Mutating a nanobody against a cyanobacterial thiol-disulfide isomerase

The target is a thiol-disulfide isomerase from Cyanophyceae, or possibly one domain of it.

Target sequence: MSIFDRKSQPPSSHQSPNQEVLDYLAKQEMETYVLRLYVASNSLRSMRAIQRIQKLCEERLPGRYELEIVDIYQDPERLEQDQVFAVPTLIKQLPPPLQRLIGDMTDMDKLISCLDI

Starting nanobody: DVQLVESGGGLVQPGGSLRLSCAASGRTLFPLEHGWFRQAPGKAREFVVAIKTFAPPRDAVSLEGRFTISRDNAKNTVYLQINSLRPEDTAVYYCASSMRITRGYRILEDEVVYWGQGTLVTVSS

Here is the predicted structure of the unmutated complex.
């Protein structure tokens, strides 16, 4: 079996205009936020937290986020796997570092600061 | 369980319009996105358009602007206005709900958690 690996290339301090576009596109991919929001379903508290987080993501991260809602009553094993001890809890998995925010998601300045968005 | 029920399909002339509805019933539903798919006879089901539940709409149109999605969260209902219909729009239209947002403004079929049973739209001259 042969591998098509290229030897490492020396870094270039000069970039062409095409390289600037490629670097921008790669940065967009690397800055995709991956978020999970753990909730207890069928409650107004859950709906409000979901609404706040989706709105925040659309305002600050348009086109640059993935968001999953995890209902602890439908998937209780996810609580232990992700070390979630209270709901609502928002977990930012990407970009590093991992962040956890517990509560009703009412303090937008805290959310923006902690998630670095 | 949640059920999605489409309605509003039927027979229409080319150039005509229909408004499809998708009503959710059952336990309270908190999807992040709702969307429409369609499946023409003998073809794979394809994505048409989606709308995010709790965000201002950004791009709520599809197919050269002929299809417009909207929502009424108080009624747990999503609508698809389909205008300037062409014979190739003949298909079964399916409502779908997802608990995920991914990059792009579409729903992937494997992200769908609830499907409606579909409503037939037939466009004939």
């Amino acid at each position: 079996m042969s591998i098509f690996d290229r030897k490492s290339q020396p870094p270039s301090s000069h970039q062409s205009p095409n390289q600037e576009v490629l670097d921008y596109l790669a940065k967009q991919e690397m800055e995709t936020y991956v978020l999970r929001l753990y909730v207890a379903s069928n409650s107004l508290r859950s709906m409000r937290a979901i609404q706040r987080i989706q709105k925040l993501c659309e305002e600050r991260l348009p086109g640059r986020y993935e968001l999953e809602i995890v209902d602890i009553y439908q998937d209780p094993e996810r609580l232990e796997q992700d070390q979630v001890f209270a709901v609502p809890t928002l977990i930012k998995q990407l970009p590093p570092p991992l962040q956890r925010l517990i509560g009703d998601m009412t303090d937008m300045d805290k959310l923006i600061s902690c998630l670095d968005i | 369980d949640v059920q999605l029920v489409e309605s509003g399909g039927g027979l229409v002339q080319p150039g005509g319009s229909l408004r499809l509805s998708c009503a959710a019933s059952g336990r309270t539903l908190f999807p992040l996105e709702h969307g429409w798919f369609r499946q023409a006879p003998g073809k794979a089901r394809e994505f048409v358009v989606a709308i995010k539940t709790f965000a201002p709409p950004r791009d709520a149109v599809s197919l050269e602007g002929r299809f417009t999605i909207s929502r009424d969260n108080a009624k747990n209902t999503v609508y698809l206005q389909i205008n300037s219909l062409r014979p190739e729009d003949t298909a079964v239209y399916y409502c779908a709900s997802s608990m995920r947002i991914t990059r792009g403004y579409r729903i992937l079929e494997d992200e769908v958690v609830y499907w409606g049973q579909g409503t037939l739209v037939t466009v004939s001259s």

The site on the target spans a helix face from Met47 to Glu58, a strand from Tyr65 to Asp71, and nearby loops. Numbering is sequential along each chain, with no antibody scheme. All structures and binding effects here are inferred by computation, and none is measured. Each trial mutates the best binder so far, the incumbent, which stays unless a variant beats it.

Trial 1. Here's the takeaway for valine in place of Phe54 and alanine in place of Arg103: predicted binding deteriorates sharply. In CDR2, Phe54 rests against target Ile50, Gln51 and Gln54. In CDR3, Arg103 hydrogen-bonds to target Thr32 and the backbones of Gln28 and Gly63. The variant has no reliable pose, plausibly because both supports are trimmed at once.

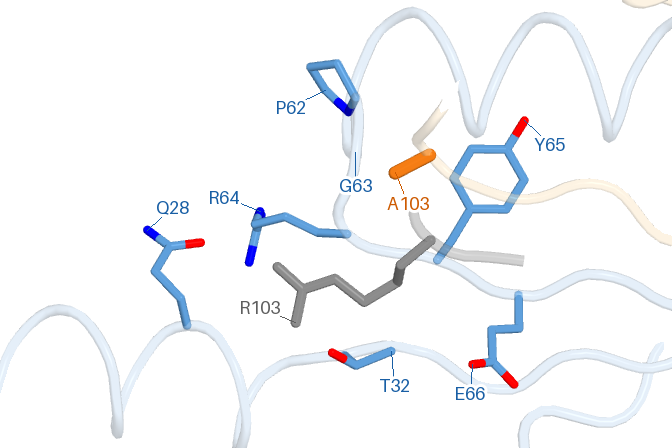
Alanine (orange) in place of Arg103 (gray), overlaid on the earlier pose, with target residues including Gln28, Thr32 and Gly63 in blue. Only one of the repeated predictions is pictured each time, with dashes for its possible hydrogen bonds; the text goes by what most predictions agree on, which may be fewer bonds.

Trial 2. With aspartate in place of Ala55 and lysine in place of Arg103, the binder's predicted hold loosens. Asp55 gains a hydrogen bond to target Gln54 but puts a negative charge beside target Glu58, where alanine was neutral. Lys103 keeps target Thr32 but loses arginine's bonds to the target backbone. Binder Leu32 also loses its bond to target Gln54. Either mutation could be responsible.

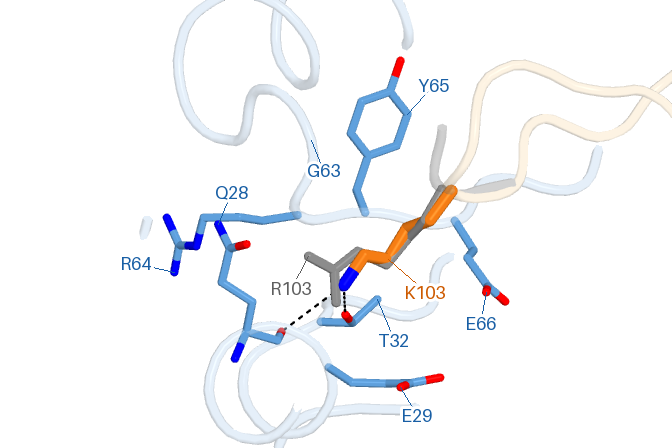
Lysine in place of Arg103, with target Gln28, Thr32 and Gly63.

Trial 3. As for leucine in place of Phe30 and valine in place of Phe54, the variant is predicted to bind more loosely. Binder residue 30 trades target Met47 for Gln51, while Val54 loses target Ile50 and the backbone hydrogen bond to Gln54. Smaller aliphatic groups probably cover this helix less well than the rings.

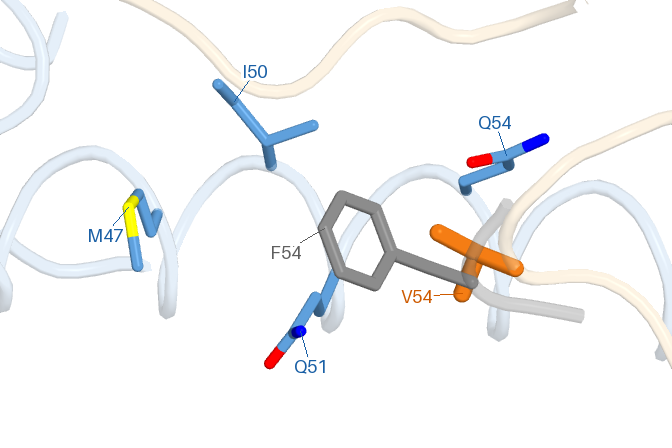
Valine in place of Phe54, with target Ile50, Gln51 and Gln54.

Trial 4. So, tyrosine in place of Arg100 versus the incumbent: the variant is predicted to bind more weakly. Arginine forms a salt bridge with target Glu68. Tyrosine touches target Glu68 and Ile3, the pose shifts, and binder Ile101 gains packing against target Leu67. That apparently fails to make up for removing a positive charge beside a carboxylate.

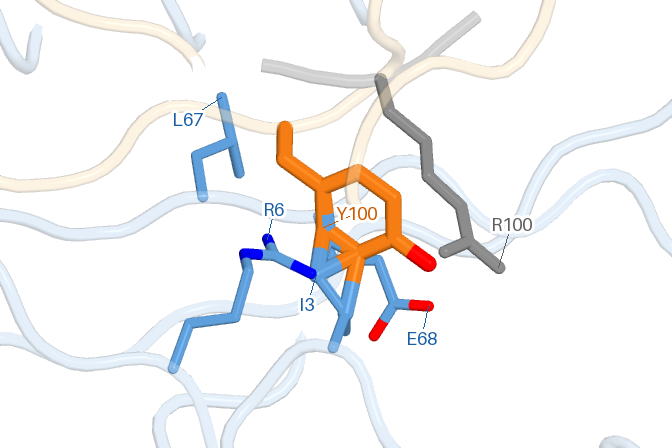
Tyrosine in place of Arg100, with target Ile3 and Glu68.

Trial 5. The takeaway for lysine in place of Arg100 and valine in place of Ile101: predicted binding improves. Lys100 lies against target Glu68, still positive but without the salt bridge. Val101 preserves isoleucine's packing against target Tyr65 and its backbone pairing with Leu67. The contacts don't explain the gain, and neither mutation can claim it alone. Both carry forward.

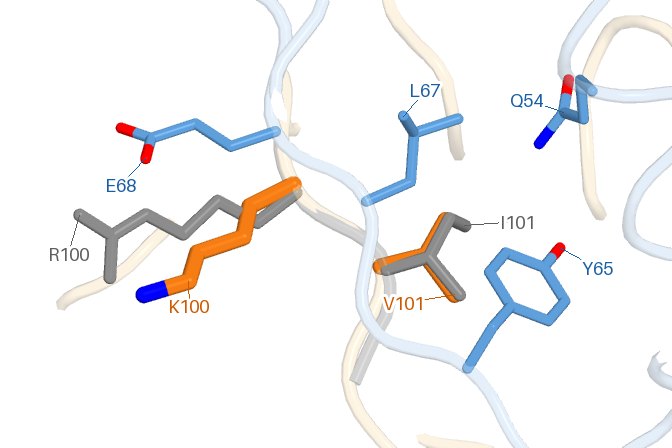
Lysine in place of Arg100 and valine in place of Ile101, with target Tyr65, Leu67 and Glu68.

Trial 6. With valine in place of Phe54 and tyrosine in place of Met99, the modelled grip loosens. Val54 leaves target Ile50 and Gln51 for Lys55 and Glu58, and loses the backbone bond to target Gln54. Tyr99 keeps the backbone pairing with target Ile69 but not the packing. A hydrogen bond gained by binder Thr53 and a salt bridge by binder Arg58 seem insufficient compensation.

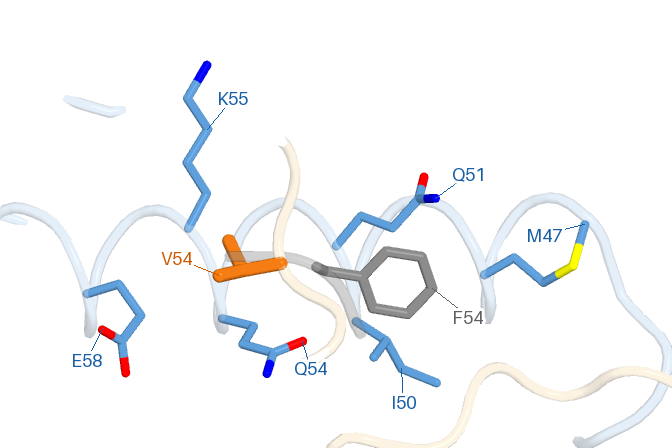
Valine in place of Phe54, with target Ile50, Gln54, Lys55 and Glu58.

Trial 7. Regarding valine in place of Phe54 and alanine in place of Arg103 on the updated incumbent, predicted binding is far looser. Val54 touches only target Gln54. Ala103 pairs its backbone with target Tyr65, but arginine's hydrogen bonds are gone, as a methyl group has neither the reach nor the donors.

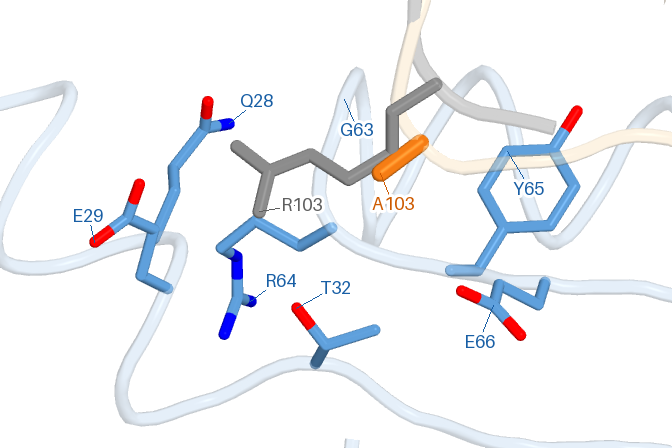
Alanine in place of Arg103, with target Thr32, Gly63 and Tyr65.

Trial 8. So, asparagine in place of Leu32 and tyrosine in place of Phe54 versus the incumbent: predicted binding is far weaker. Leu32, in CDR1, normally nestles against target Gln54, Leu67 and Ile69. A polar amide probably suits that largely greasy patch poorly, and tyrosine's hydroxyl may crowd the helix. No trustworthy pose emerges to check either idea.

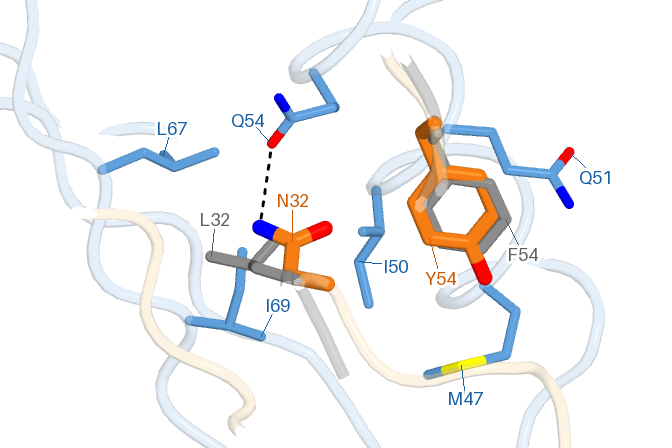
Asparagine in place of Leu32 and tyrosine in place of Phe54, with target Gln54, Leu67 and Ile69.

Trial 9. Here's the takeaway for tyrosine in place of Met99 alone: predicted binding holds about steady. Both residues lie against target Ile69 and pair with its backbone, a bond that needs no particular side chain. Binder Arg27 loses contact with target Asn42. The incumbent stays.

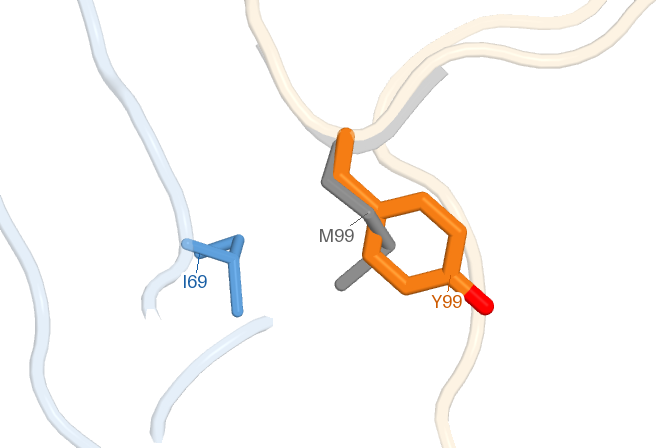
Tyrosine in place of Met99, with target Ile69.

Trial 10. With aspartate in place of Leu29 and arginine in place of Thr102, the predicted hold is essentially unchanged. In CDR1, Leu29 only grazes target Asn42, whereas Asp29 meets target Met47. In CDR3, Arg102 turns simple contact with target Glu66 into a salt bridge. The mutations may be neutral or may cancel, and neither is kept.

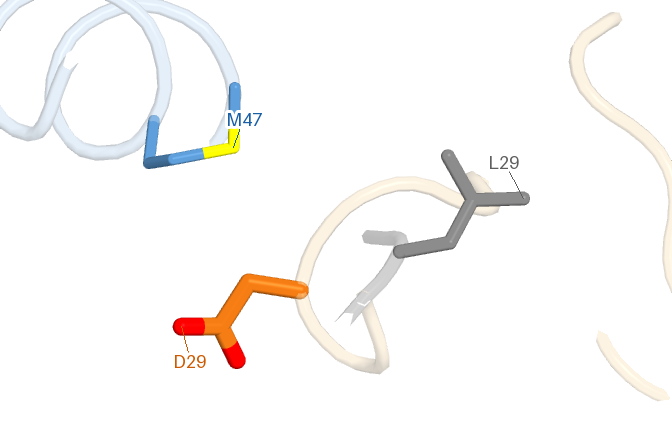
Aspartate in place of Leu29, with target Met47 and the old binder overlaid on the new pose.

Trial 11. As for aspartate in place of Leu29 by itself, the variant is expected to bind more loosely. Asp29 finds no lasting partner, and binder Arg27 swaps packing against target Asn42 for a hydrogen bond to Ser41. An unpaired charge near the interface may be costly, which suggests Arg102 was offsetting a penalty in trial 10.

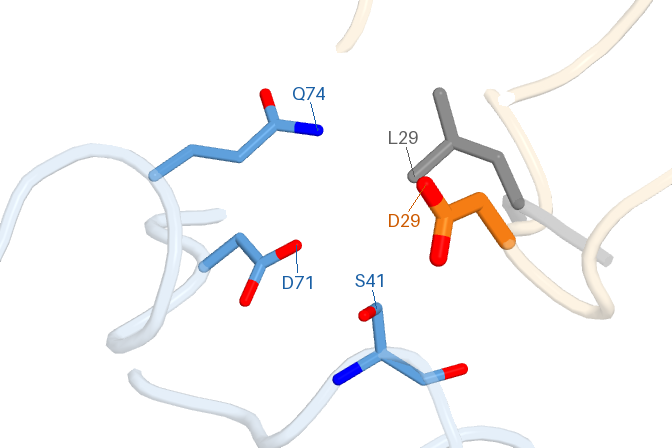
Aspartate in place of Leu29, with target Ser41, Asp71 and Gln74.

Trial 12. So, methionine in place of Thr28 and isoleucine in place of Phe54 versus the incumbent: computed binding is weaker. Thr28 makes a backbone hydrogen bond to target Asn42, which Met28 merely brushes. Ile54 trades target Ile50 for Lys55 and loses the backbone bond to target Gln54. Either loss could matter.

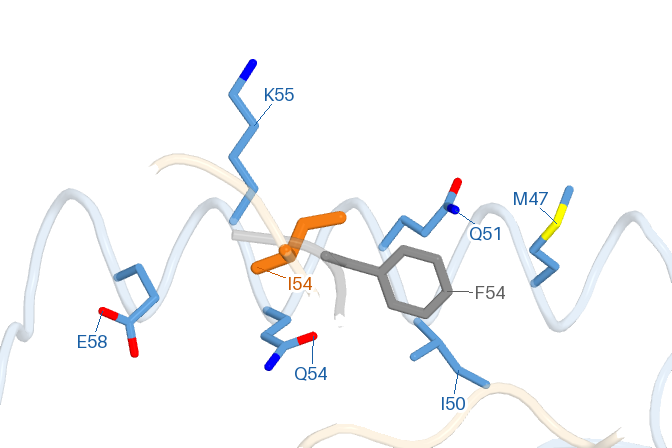
Isoleucine in place of Phe54, with target Gln51, Gln54 and Lys55.

Trial 13. The takeaway for glycine in place of Tyr105 and proline in place of Tyr114: predicted binding improves. Tyr105 has no stable target contact, Tyr114 only skims target Gln74, and neither replacement engages the target steadily. Binder Arg27 even loses target Asn42, and binder Arg103 its bond to target Gln28. The contacts don't explain the gain, though altered CDR3 shape might. Both mutations carry forward.

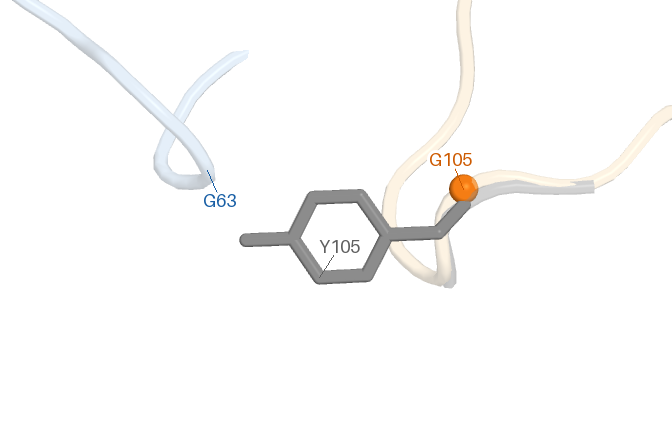
Glycine in place of Tyr105, with target Gly63.

Trial 14. With methionine in place of Leu32 and tryptophan in place of Thr53, the predicted hold loosens greatly. Met32 gains target Ile50 but gives up Leu67. Thr53 makes glancing contact with target Gln54, while bulky Trp53 finds no steady partner. Binder residues 32 and 54 both lose their backbone bonds to target Gln54, suggesting that the loops sit less snugly.

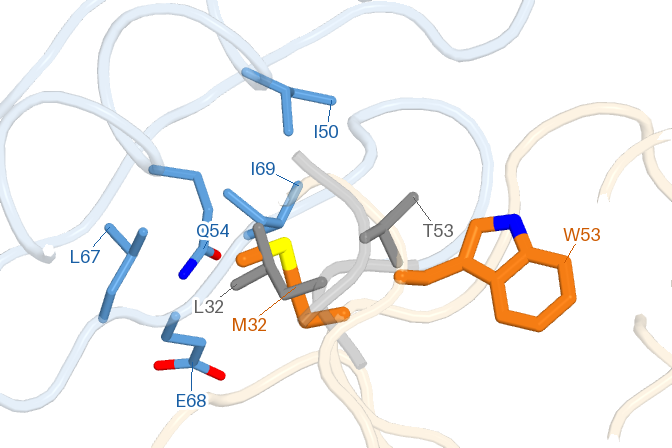
Methionine in place of Leu32 and tryptophan in place of Thr53, with target Ile50, Gln54 and Leu67.

Trial 15. Regarding tyrosine in place of Met99 on the present incumbent, the variant is predicted to bind more tightly. Packing and backbone pairing with target Ile69 persist, so the contacts offer no explanation. The same mutation is neutral in trial 9, so its benefit may depend on the CDR3 changes from trial 13. Tyr99 carries forward.

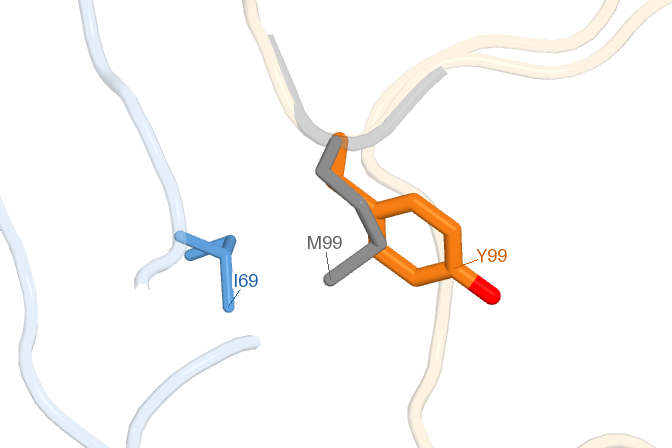
Tyrosine in place of Met99, beside target Ile69.

Trial 16. So, valine in place of Phe54 alone versus the incumbent: predicted binding is weaker. Valine exchanges target Gln51 for Lys55 and loses the backbone bond to target Gln54, although binder Thr53 gains a bond there. Binder Thr28 and Ala55 also lose packing. This isolates the cost of the swap, and suggests that the ring helps seat CDR2 on the helix.

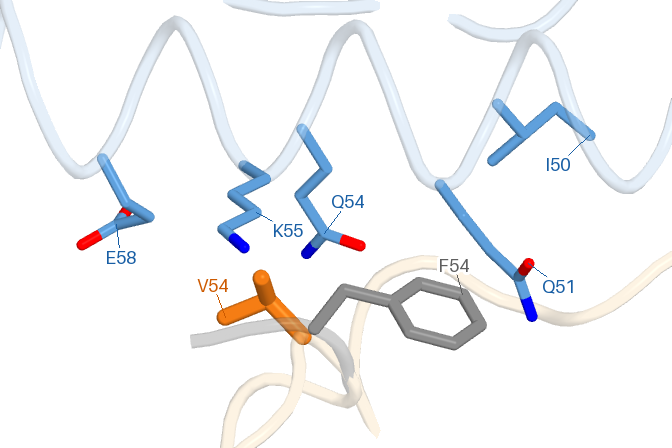
Valine in place of Phe54, with target Gln51, Gln54 and Lys55.

The overall best is the trial 15 design, predicted to bind far better than the start, with a confidently modelled interface. It carries Tyr99, Lys100, Val101, Gly105 and Pro114.

Final sequence: DVQLVESGGGLVQPGGSLRLSCAASGRTLFPLEHGWFRQAPGKAREFVVAIKTFAPPRDAVSLEGRFTISRDNAKNTVYLQINSLRPEDTAVYYCASSYKVTRGGRILEDEVVPWGQGTLVTVSS

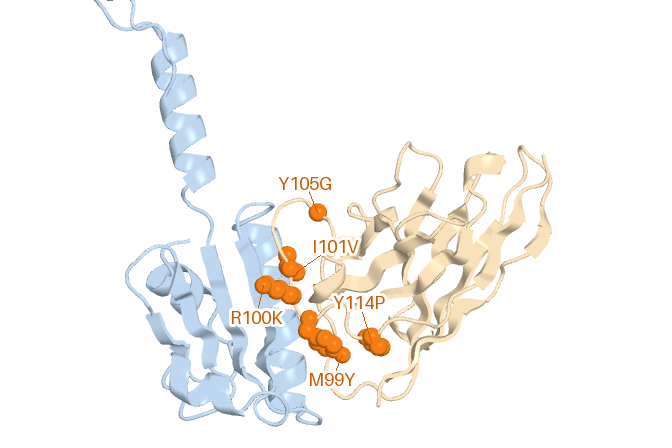
The final complex, with the target pale blue, the binder pale orange and side chains that differ from the start as orange spheres.

What does this target want? Along its helix, the predictions favor phenylalanine at binder position 54 and leucine at 32, both making backbone bonds to target Gln54, with the leucine also covering target Leu67 and Ile69. The best design also retains binder Phe30 against target Met47, binder Lys52 paired with target Glu58, and a hydrophobic binder Leu29.

Along the strand, they favor CDR3 backbone pairing with target Leu67 and Ile69, using tyrosine at binder position 99, a positive residue at 100 and a compact hydrophobic one at 101. Binder Arg103 reaches the target's loops, while binder Gly105 and Pro114 help as a pair without steady contact.

The predictions disfavor binder Val54, Asp29 and Tyr100, each tested alone. On evidence from paired mutations only, they also argue against replacing binder Leu32, shortening binder Arg103, or placing an acid beside target Glu58.